A Nanobody Against a Pseudomonas Immunity Protein

The surface covered by this nanobody was built from helices and neighbouring loops of a Pseudomonas immunity protein. It mixed aromatic and aliphatic side chains with polar and charged ones.

The target sequence: MSYLESVIINEPIADVLTAFIPRVPYQTIDYLYVQFKFEVIANGELIEVYKQLFKDGVFVKNEKGQPMKGPNWSVPDFVTLNKYRADTLDTPSNPV

The starting nanobody: EVQLVESGGGLVQAGGSLRLSCVASGILVSTNGLAWYRQPPGNERDWVATIVGKLIDYADSVKGRFTVSRDNAKNTLYLQMNSLEPEDTATYYCWDMASFIWGQGTLVTVSS

Backbone model:
């Protein structure tokens, strides 16, 4: 099971979005759920959690309408704990 | 240890082409999600393109001009940039979704 498959299957939707959306477009995350956990898409769960993250101040939009880290953004635990990475000893601290 | 090393940047005239390379170690380009970003002088990093599995997606500003590809044997991600415009001037970075690692960047300067 790949790193991304493991993350999609095991982590809360909100944590997945929080980790990746500042760096990849929404449709990338949508694609991963289609591949690995389709019920999240079929039930409309992904888009509803995404909207809630804006309401919660986790994301804000820049001048171009693109999501960026909001005042309540914080790195999810699965990232800081290197839960799914093969080489946790060499993980550099690069939160951007 | 994960490392990403970009290369291929340089000075090119408007309308020209460049191909950037991102050579990876410590991860497999074939199985990871990877992205290209660019940082214009004095600005924040802007998303350019993402490749995850069979999905390749581009920012509207580069769609039709830039192409992402892989060479799995060389563990290398490419960005082919055609029809370059002065607005494409930036430092270009690759980024790995699994490790959250950035490369050091490669500078592209497009002159008019």
């Amino acid at each position: 099971m790949s790193y991304l498959e493991s993350v999609i299957i095991n982590e809360p939707i909100a944590d997945v979005l929080t980790a990746f959306i500042p760096r990849v477009p929404y449709q990338t995350i949508d694609y991963l759920y289609v591949q690995f956990k389709f019920e999240v898409i079929a039930n409309g769960e992904l888009i509803e959690v995404y909207k809630q993250l804006f309401k919660d101040g986790v994301f804000v939009k820049n001048e171009k309408g693109q999501p960026m880290k909001g005042p309540n953004w914080s790195v999810p635990d699965f990232v800081t704990l290197n839960k799914y990475r093969a080489d946790t000893l060499d993980t550099p601290s690069n939160p951007v | 240890e994960v490392q990403l090393v970009e290369s291929g940047g340089g000075l090119v005239q408007a309308g020209g082409s460049l191909r950037l390379s991102c050579v990876a170690s410590g991860i497999l380009v074939s199985t990871n999600g990877l992205a290209w970003y660019r940082q214009p002088p004095g600005n924040e990093r802007d998303w350019v393109a993402t490749i995850v599995g069979k999905l390749i997606d581009y920012a509207d500003s580069v769609k039709g001009r830039f192409t992402v590809s892989r060479d799995n044997a060389k563990n290398t991600l490419y960005l082919q940039m055609n029809s370059l415009e002065p607005e494409d001037t930036a430092t270009y970075y690759c980024w790995d979704m699994a490790s959250f690692i950035w490369g050091q960047g490669t500078l592209v300067t497009v002159s008019s």

All the structures and binding outcomes here were computed, and none was measured. Numbering runs sequentially along each chain, with no antibody scheme applied.

At the start, the binder's CDR2 lay against Thr28, Tyr31 and Leu32 of the target, while its CDR3 reached Tyr3, Leu4, Phe20 and their neighbours. Framework residues met the target's Arg23 and Pro25. Each step mutated the running best and was compared with it.

With G33S+A98W installed, the first variant was predicted to be a far inferior binder. Gly33 in CDR1 had only grazed the target's Leu4, and Ala98 in CDR3 had rested on Tyr3. The variant could not be placed on the target with confidence. Both mutations added bulk, so crowding was plausible, but neither could be singled out.

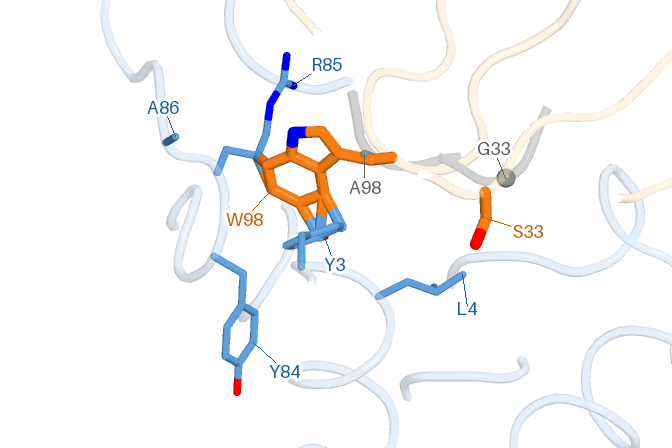
A98W and G33S near the target's Tyr3, Leu4 and Arg85, with old side chains gray, new ones orange and target residues blue. These views use one predicted model apiece and draw its polar contacts as dashes; some don't hold up in repeat predictions, and the text doesn't count them.

When V52I was introduced, predicted binding weakened. Val52 in CDR2 had nestled against the target's Thr28, Tyr31 and Leu32, and with isoleucine there was no reliable model of the complex. Isoleucine is just one carbon larger and similarly hydrophobic, which suggested a site with little room to spare.

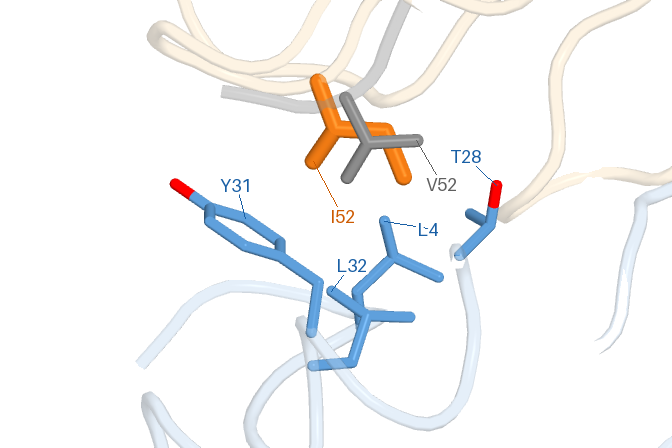
V52I beside the target's Thr28, Tyr31 and Leu32.

Where L55F+S99W was made, computed affinity climbed. Leu55 in CDR2 had packed only against the target's Tyr31, whereas phenylalanine also covered Gln27 and Thr28. In CDR3, Ser99 had hardly reached Arg85, whereas tryptophan lay against it and Pro92. Broad rings can cover more surface, and tryptophan often pairs well with arginine, so either could have helped. Both entered the running best.

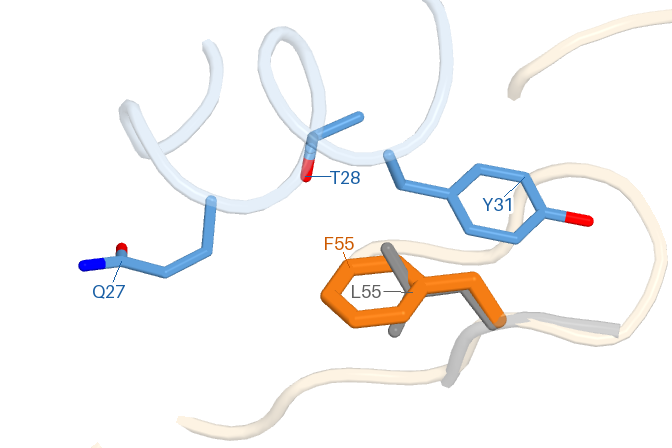
L55F beside the target's Gln27, Thr28 and Tyr31.

With F55I+D57Q installed, the nanobody was modelled as an inferior binder. Ile55 kept the target's Tyr31 but gave up Gln27 and Thr28. Asp57 in CDR2 had merely brushed Pro25 and Gln27, while glutamine packed against Gln27 and Thr28 and hydrogen-bonded to the latter. The binder's Met97 also lost touch with Thr28. The new hydrogen bonding apparently did not make up for the lost packing.

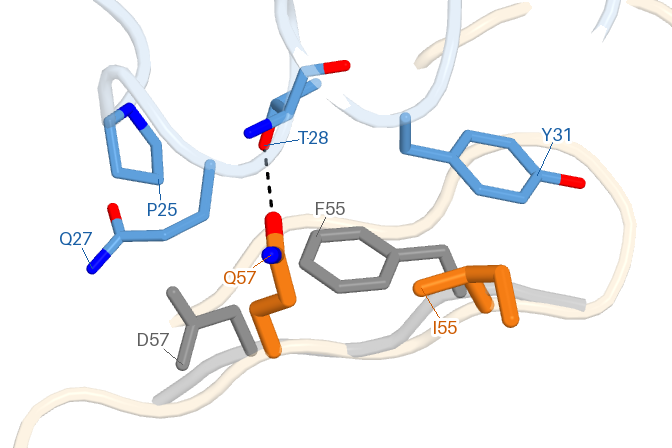
D57Q and F55I near the target's Pro25, Gln27, Thr28 and Tyr31.

When G33V+A98S was introduced, binding was expected to weaken greatly. No trustworthy pose remained to show what replaced the light touch of Gly33 on the target's Leu4, or the packing of Ala98 on Tyr3. Serine added little bulk, which cast some suspicion on the branched valine, though the pairing left the cause open.

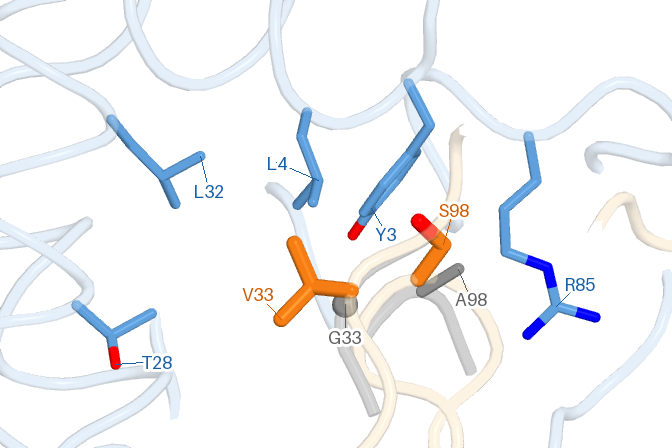
A98S and G33V near the target's Tyr3, Leu4 and Arg85.

Where A98E was made alone, predicted affinity climbed sharply. Glutamate kept alanine's packing against the target's Tyr3 and added a backbone hydrogen bond with Arg85. A negative side chain near an arginine may also have been favourable, although no salt bridge appeared. Position 98 evidently had room for more than alanine, and Glu98 joined the running best.

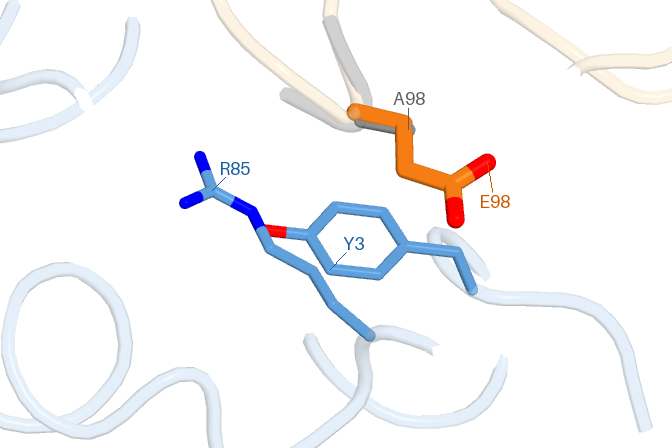
A98E beside the target's Tyr3 and Arg85.

With G53L+M97L installed, the design was computed to be a far inferior binder. Gly53 in CDR2 had skimmed the target's Tyr31, and leucine there packed against both Tyr31 and Phe36. Met97 in CDR3 had spanned Leu4, Phe20, Val24 and Thr28, but leucine kept only Phe20 and Val24. Elsewhere, the binder's Trp99 gained contact with Pro92 and its Val52 left Tyr31. The loss of methionine's long, flexible reach seemed the likelier cost.

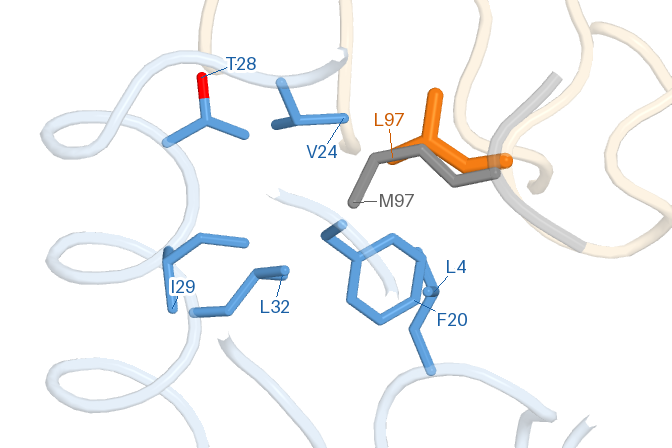
M97L among the target's Leu4, Phe20, Val24 and Thr28.

When E98L+F100N was introduced, modelled binding weakened severely. Leucine replaced the glutamate that had engaged the target's Tyr3 and Arg85. Asparagine replaced Phe100, a CDR3 ring set against Ala19, Phe20, Val79 and Val96. The complex no longer had a dependable pose. A small amide would be a poor match for that greasy patch, but losing Glu98 could also have mattered.

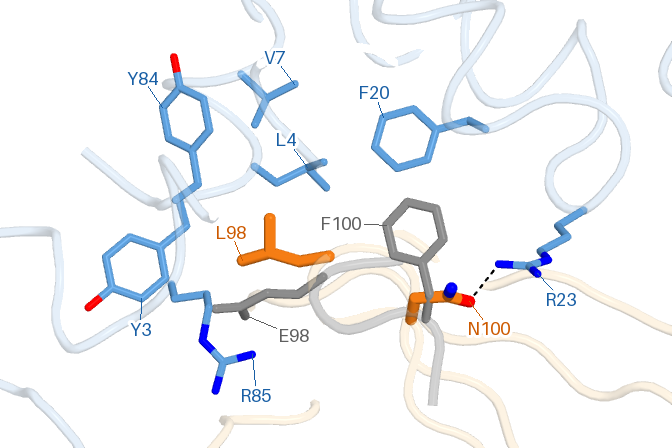
F100N and E98L near the target's Tyr3, Phe20, Arg23 and Arg85.

Where G33E+F100H was made, expected affinity fell steeply, and the binder's placement was again uncertain. Glutamate put bulk and charge where Gly33 had grazed the target's Leu4. Histidine kept a ring at position 100, but a smaller, more polar one for the patch around Ala19, Phe20 and Val79. Either might have been enough.

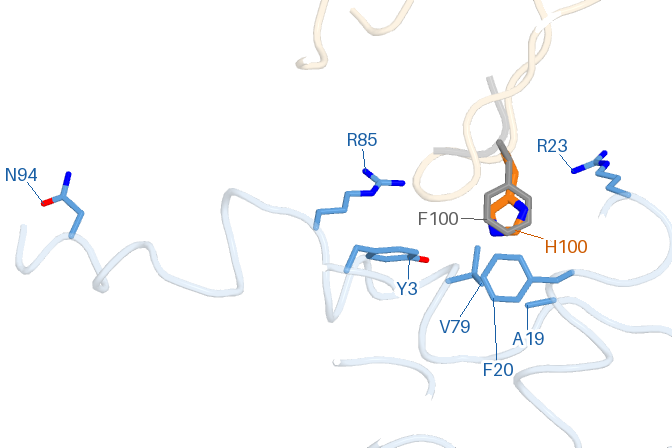
F100H near the target's Ala19, Phe20 and Val79.

With D57Y+F100L installed, the prediction was for a much poorer binder, with no credible pose. Tyrosine brought a large ring to where Asp57 had brushed the target's Pro25 and Gln27. Leucine kept position 100 hydrophobic but lacked the flat face that had met Ala19, Phe20 and Val79. This hinted that greasiness alone was insufficient there, although the tyrosine could equally have been responsible.

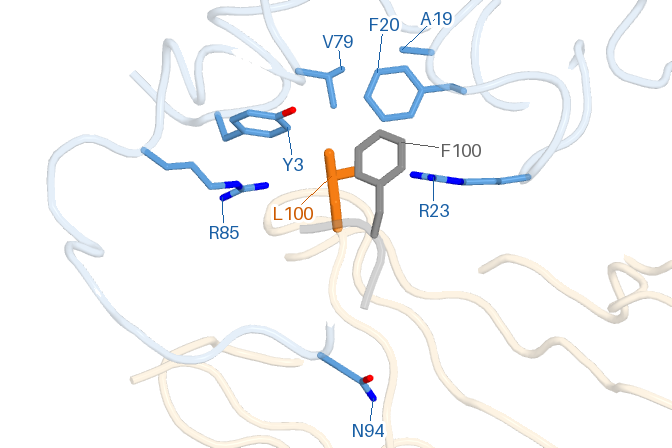
F100L near the target's Ala19, Phe20 and Val79.

When G53L+D57L was introduced, predicted binding improved. Leu53 again reached the target's Tyr31 and Phe36, which glycine could not cover, and Leu57 turned aspartate's glancing touch on Pro25 and Gln27 into real packing. These gains apparently outweighed the contacts that the binder's Thr50 and Met97 lost with Thr28, and its Trp99 with Thr88. Both leucines joined the running best. Leu53's presence here also pointed to M97L as the trouble in their earlier pairing.

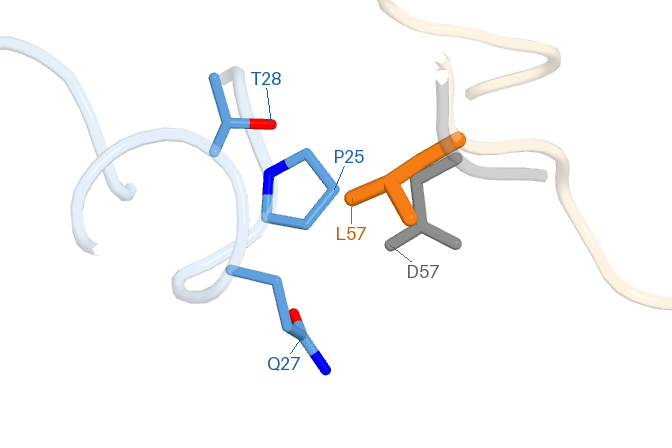
D57L beside the target's Pro25, Gln27 and Thr28.

Where V52E was made, computed affinity dropped a long way. Valine had packed against the target's Thr28 and Leu32, whereas glutamate lay against Leu4 and Leu32. The binder's Lys54, Phe55 and Leu57 picked up contacts, but its Leu53 lost Tyr31 and Phe36, and its Thr50 lost Val24. A charge between leucines was probably costly and, as with isoleucine, the larger side chain may not have fitted.

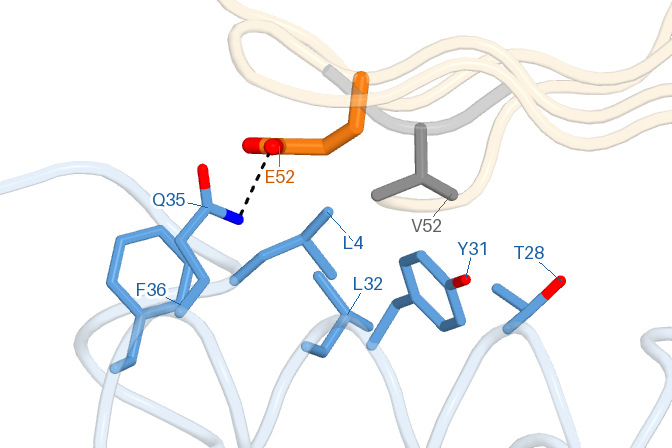
V52E among the target's Leu4, Thr28, Tyr31 and Leu32.

With F100W installed, the nanobody was predicted to be a roughly equivalent binder. Tryptophan kept phenylalanine's contacts with the target's Ala19 and Val79, gave up Phe20, and reached Val75 and Pro95. The larger ring seemed to trade one hydrophobic surface for another, and the running best kept Phe100.

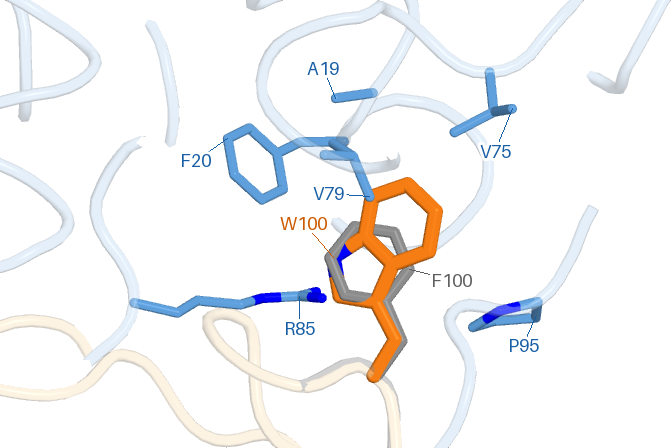
F100W near the target's Ala19, Phe20, Val75, Val79 and Pro95.

When L57R was introduced, modelled binding weakened. Leucine had packed against the target's Pro25 and Gln27, while arginine held only Pro25. It found no salt bridge or hydrogen bond, so its charge may have been a burden with nothing gained in return.

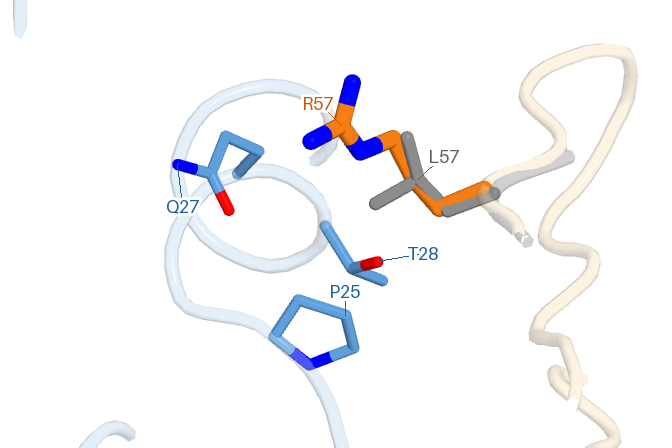
L57R beside the target's Pro25 and Gln27.

Where L57P was made, expected affinity was about preserved, and Leu57 stayed. Proline also kept the target's Pro25 and let go of Gln27, and the binder's Thr50 lost Val24. Losing Gln27 therefore seemed insufficient to explain the arginine result. A compact, nonpolar side chain against Pro25 may have been what counted.

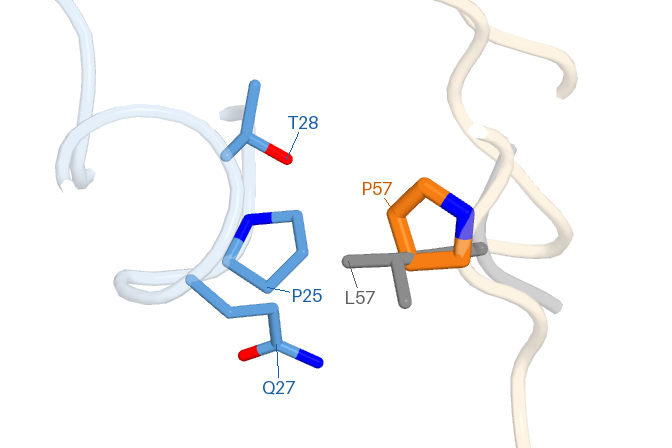
L57P beside the target's Pro25 and Gln27.

With F55L+M97L installed, the design was modelled as a far inferior binder. Leu55 retained the target's Tyr31 but lost Gln27 and Thr28, while Leu97 retained Phe20 and Val24 but lost Leu4. The binder's Lys54 gained a backbone hydrogen bond to Tyr31, and its Thr50 left Val24. Both mutations shed packing, as similar changes had before, and their shares of the loss could not be separated.

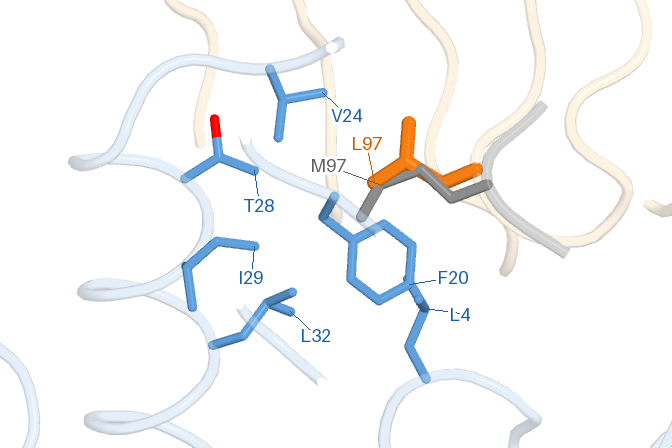
M97L among the target's Leu4, Phe20 and Val24.

When I56P+F100W was introduced, predicted binding improved. Position 56 in CDR2 made no lasting target contact as either isoleucine or proline. Trp100 kept the target's Ala19 and Val79 and exchanged Phe20 for Val75, while Thr28 passed from the binder's Phe55 to its Leu57. Since F100W alone had been neutral, the gain appeared to need proline, by itself or with tryptophan. The contacts did not explain it, though proline may have stiffened the loop. Both mutations were kept.

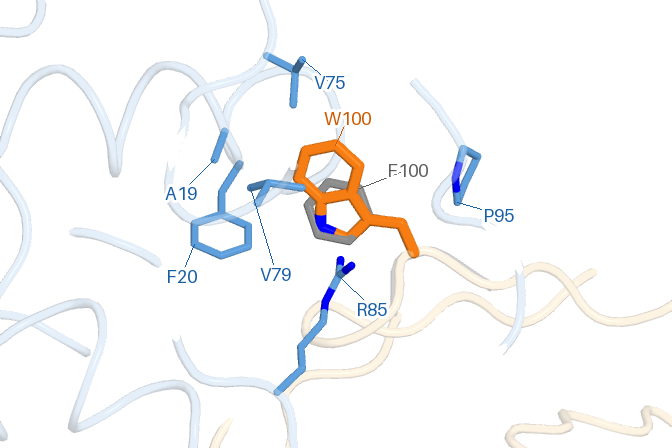
F100W near the target's Ala19, Phe20, Val75 and Val79.

That design was the best overall. It carried G53L+L55F+I56P+D57L+A98E+S99W+F100W, had a confidently modelled interface, and was predicted to bind far better than the starting nanobody.

The final sequence: EVQLVESGGGLVQAGGSLRLSCVASGILVSTNGLAWYRQPPGNERDWVATIVLKFPLYADSVKGRFTVSRDNAKNTLYLQMNSLEPEDTATYYCWDMEWWIWGQGTLVTVSS

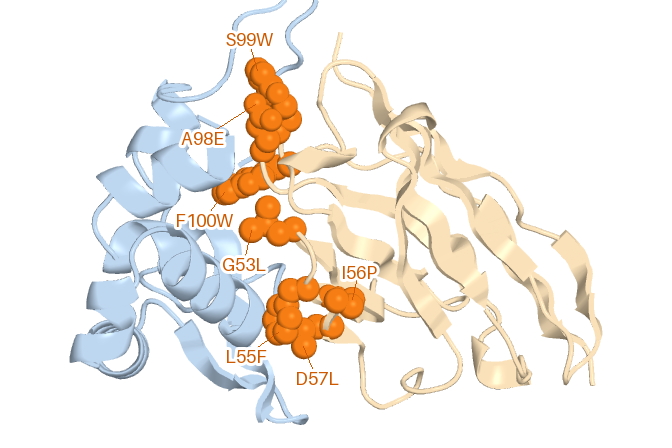
The final complex, with the target pale blue, the binder pale orange and side chains that differ from the start as orange spheres.

What the predictions favoured for this target was broad hydrophobic coverage, closely fitted. In CDR2, that meant a small valine at 52 against the target's Thr28, Tyr31 and Leu32, leucine at 53 reaching Phe36, and phenylalanine at 55 over Gln27 and Tyr31. It also meant proline at 56, and leucine or proline at 57 against Pro25. In CDR3, they favoured methionine at 97 spanning the target's Leu4, Phe20 and Val24, glutamate at 98 by Tyr3 and Arg85, tryptophan at 99 on Arg85, and phenylalanine or tryptophan at 100 over Ala19 and Val79. The unmutated framework residues Tyr37, Trp95 and Trp102 held the target's Arg23, and Trp47 held Pro25.

The predictions argued against extra bulk or charge at binder position 52, and against arginine at 57. They also disfavoured replacing Gly33, shortening Met97, removing the ring at 55, or putting a smaller or more polar residue at 100, although those warnings rested only on paired mutations.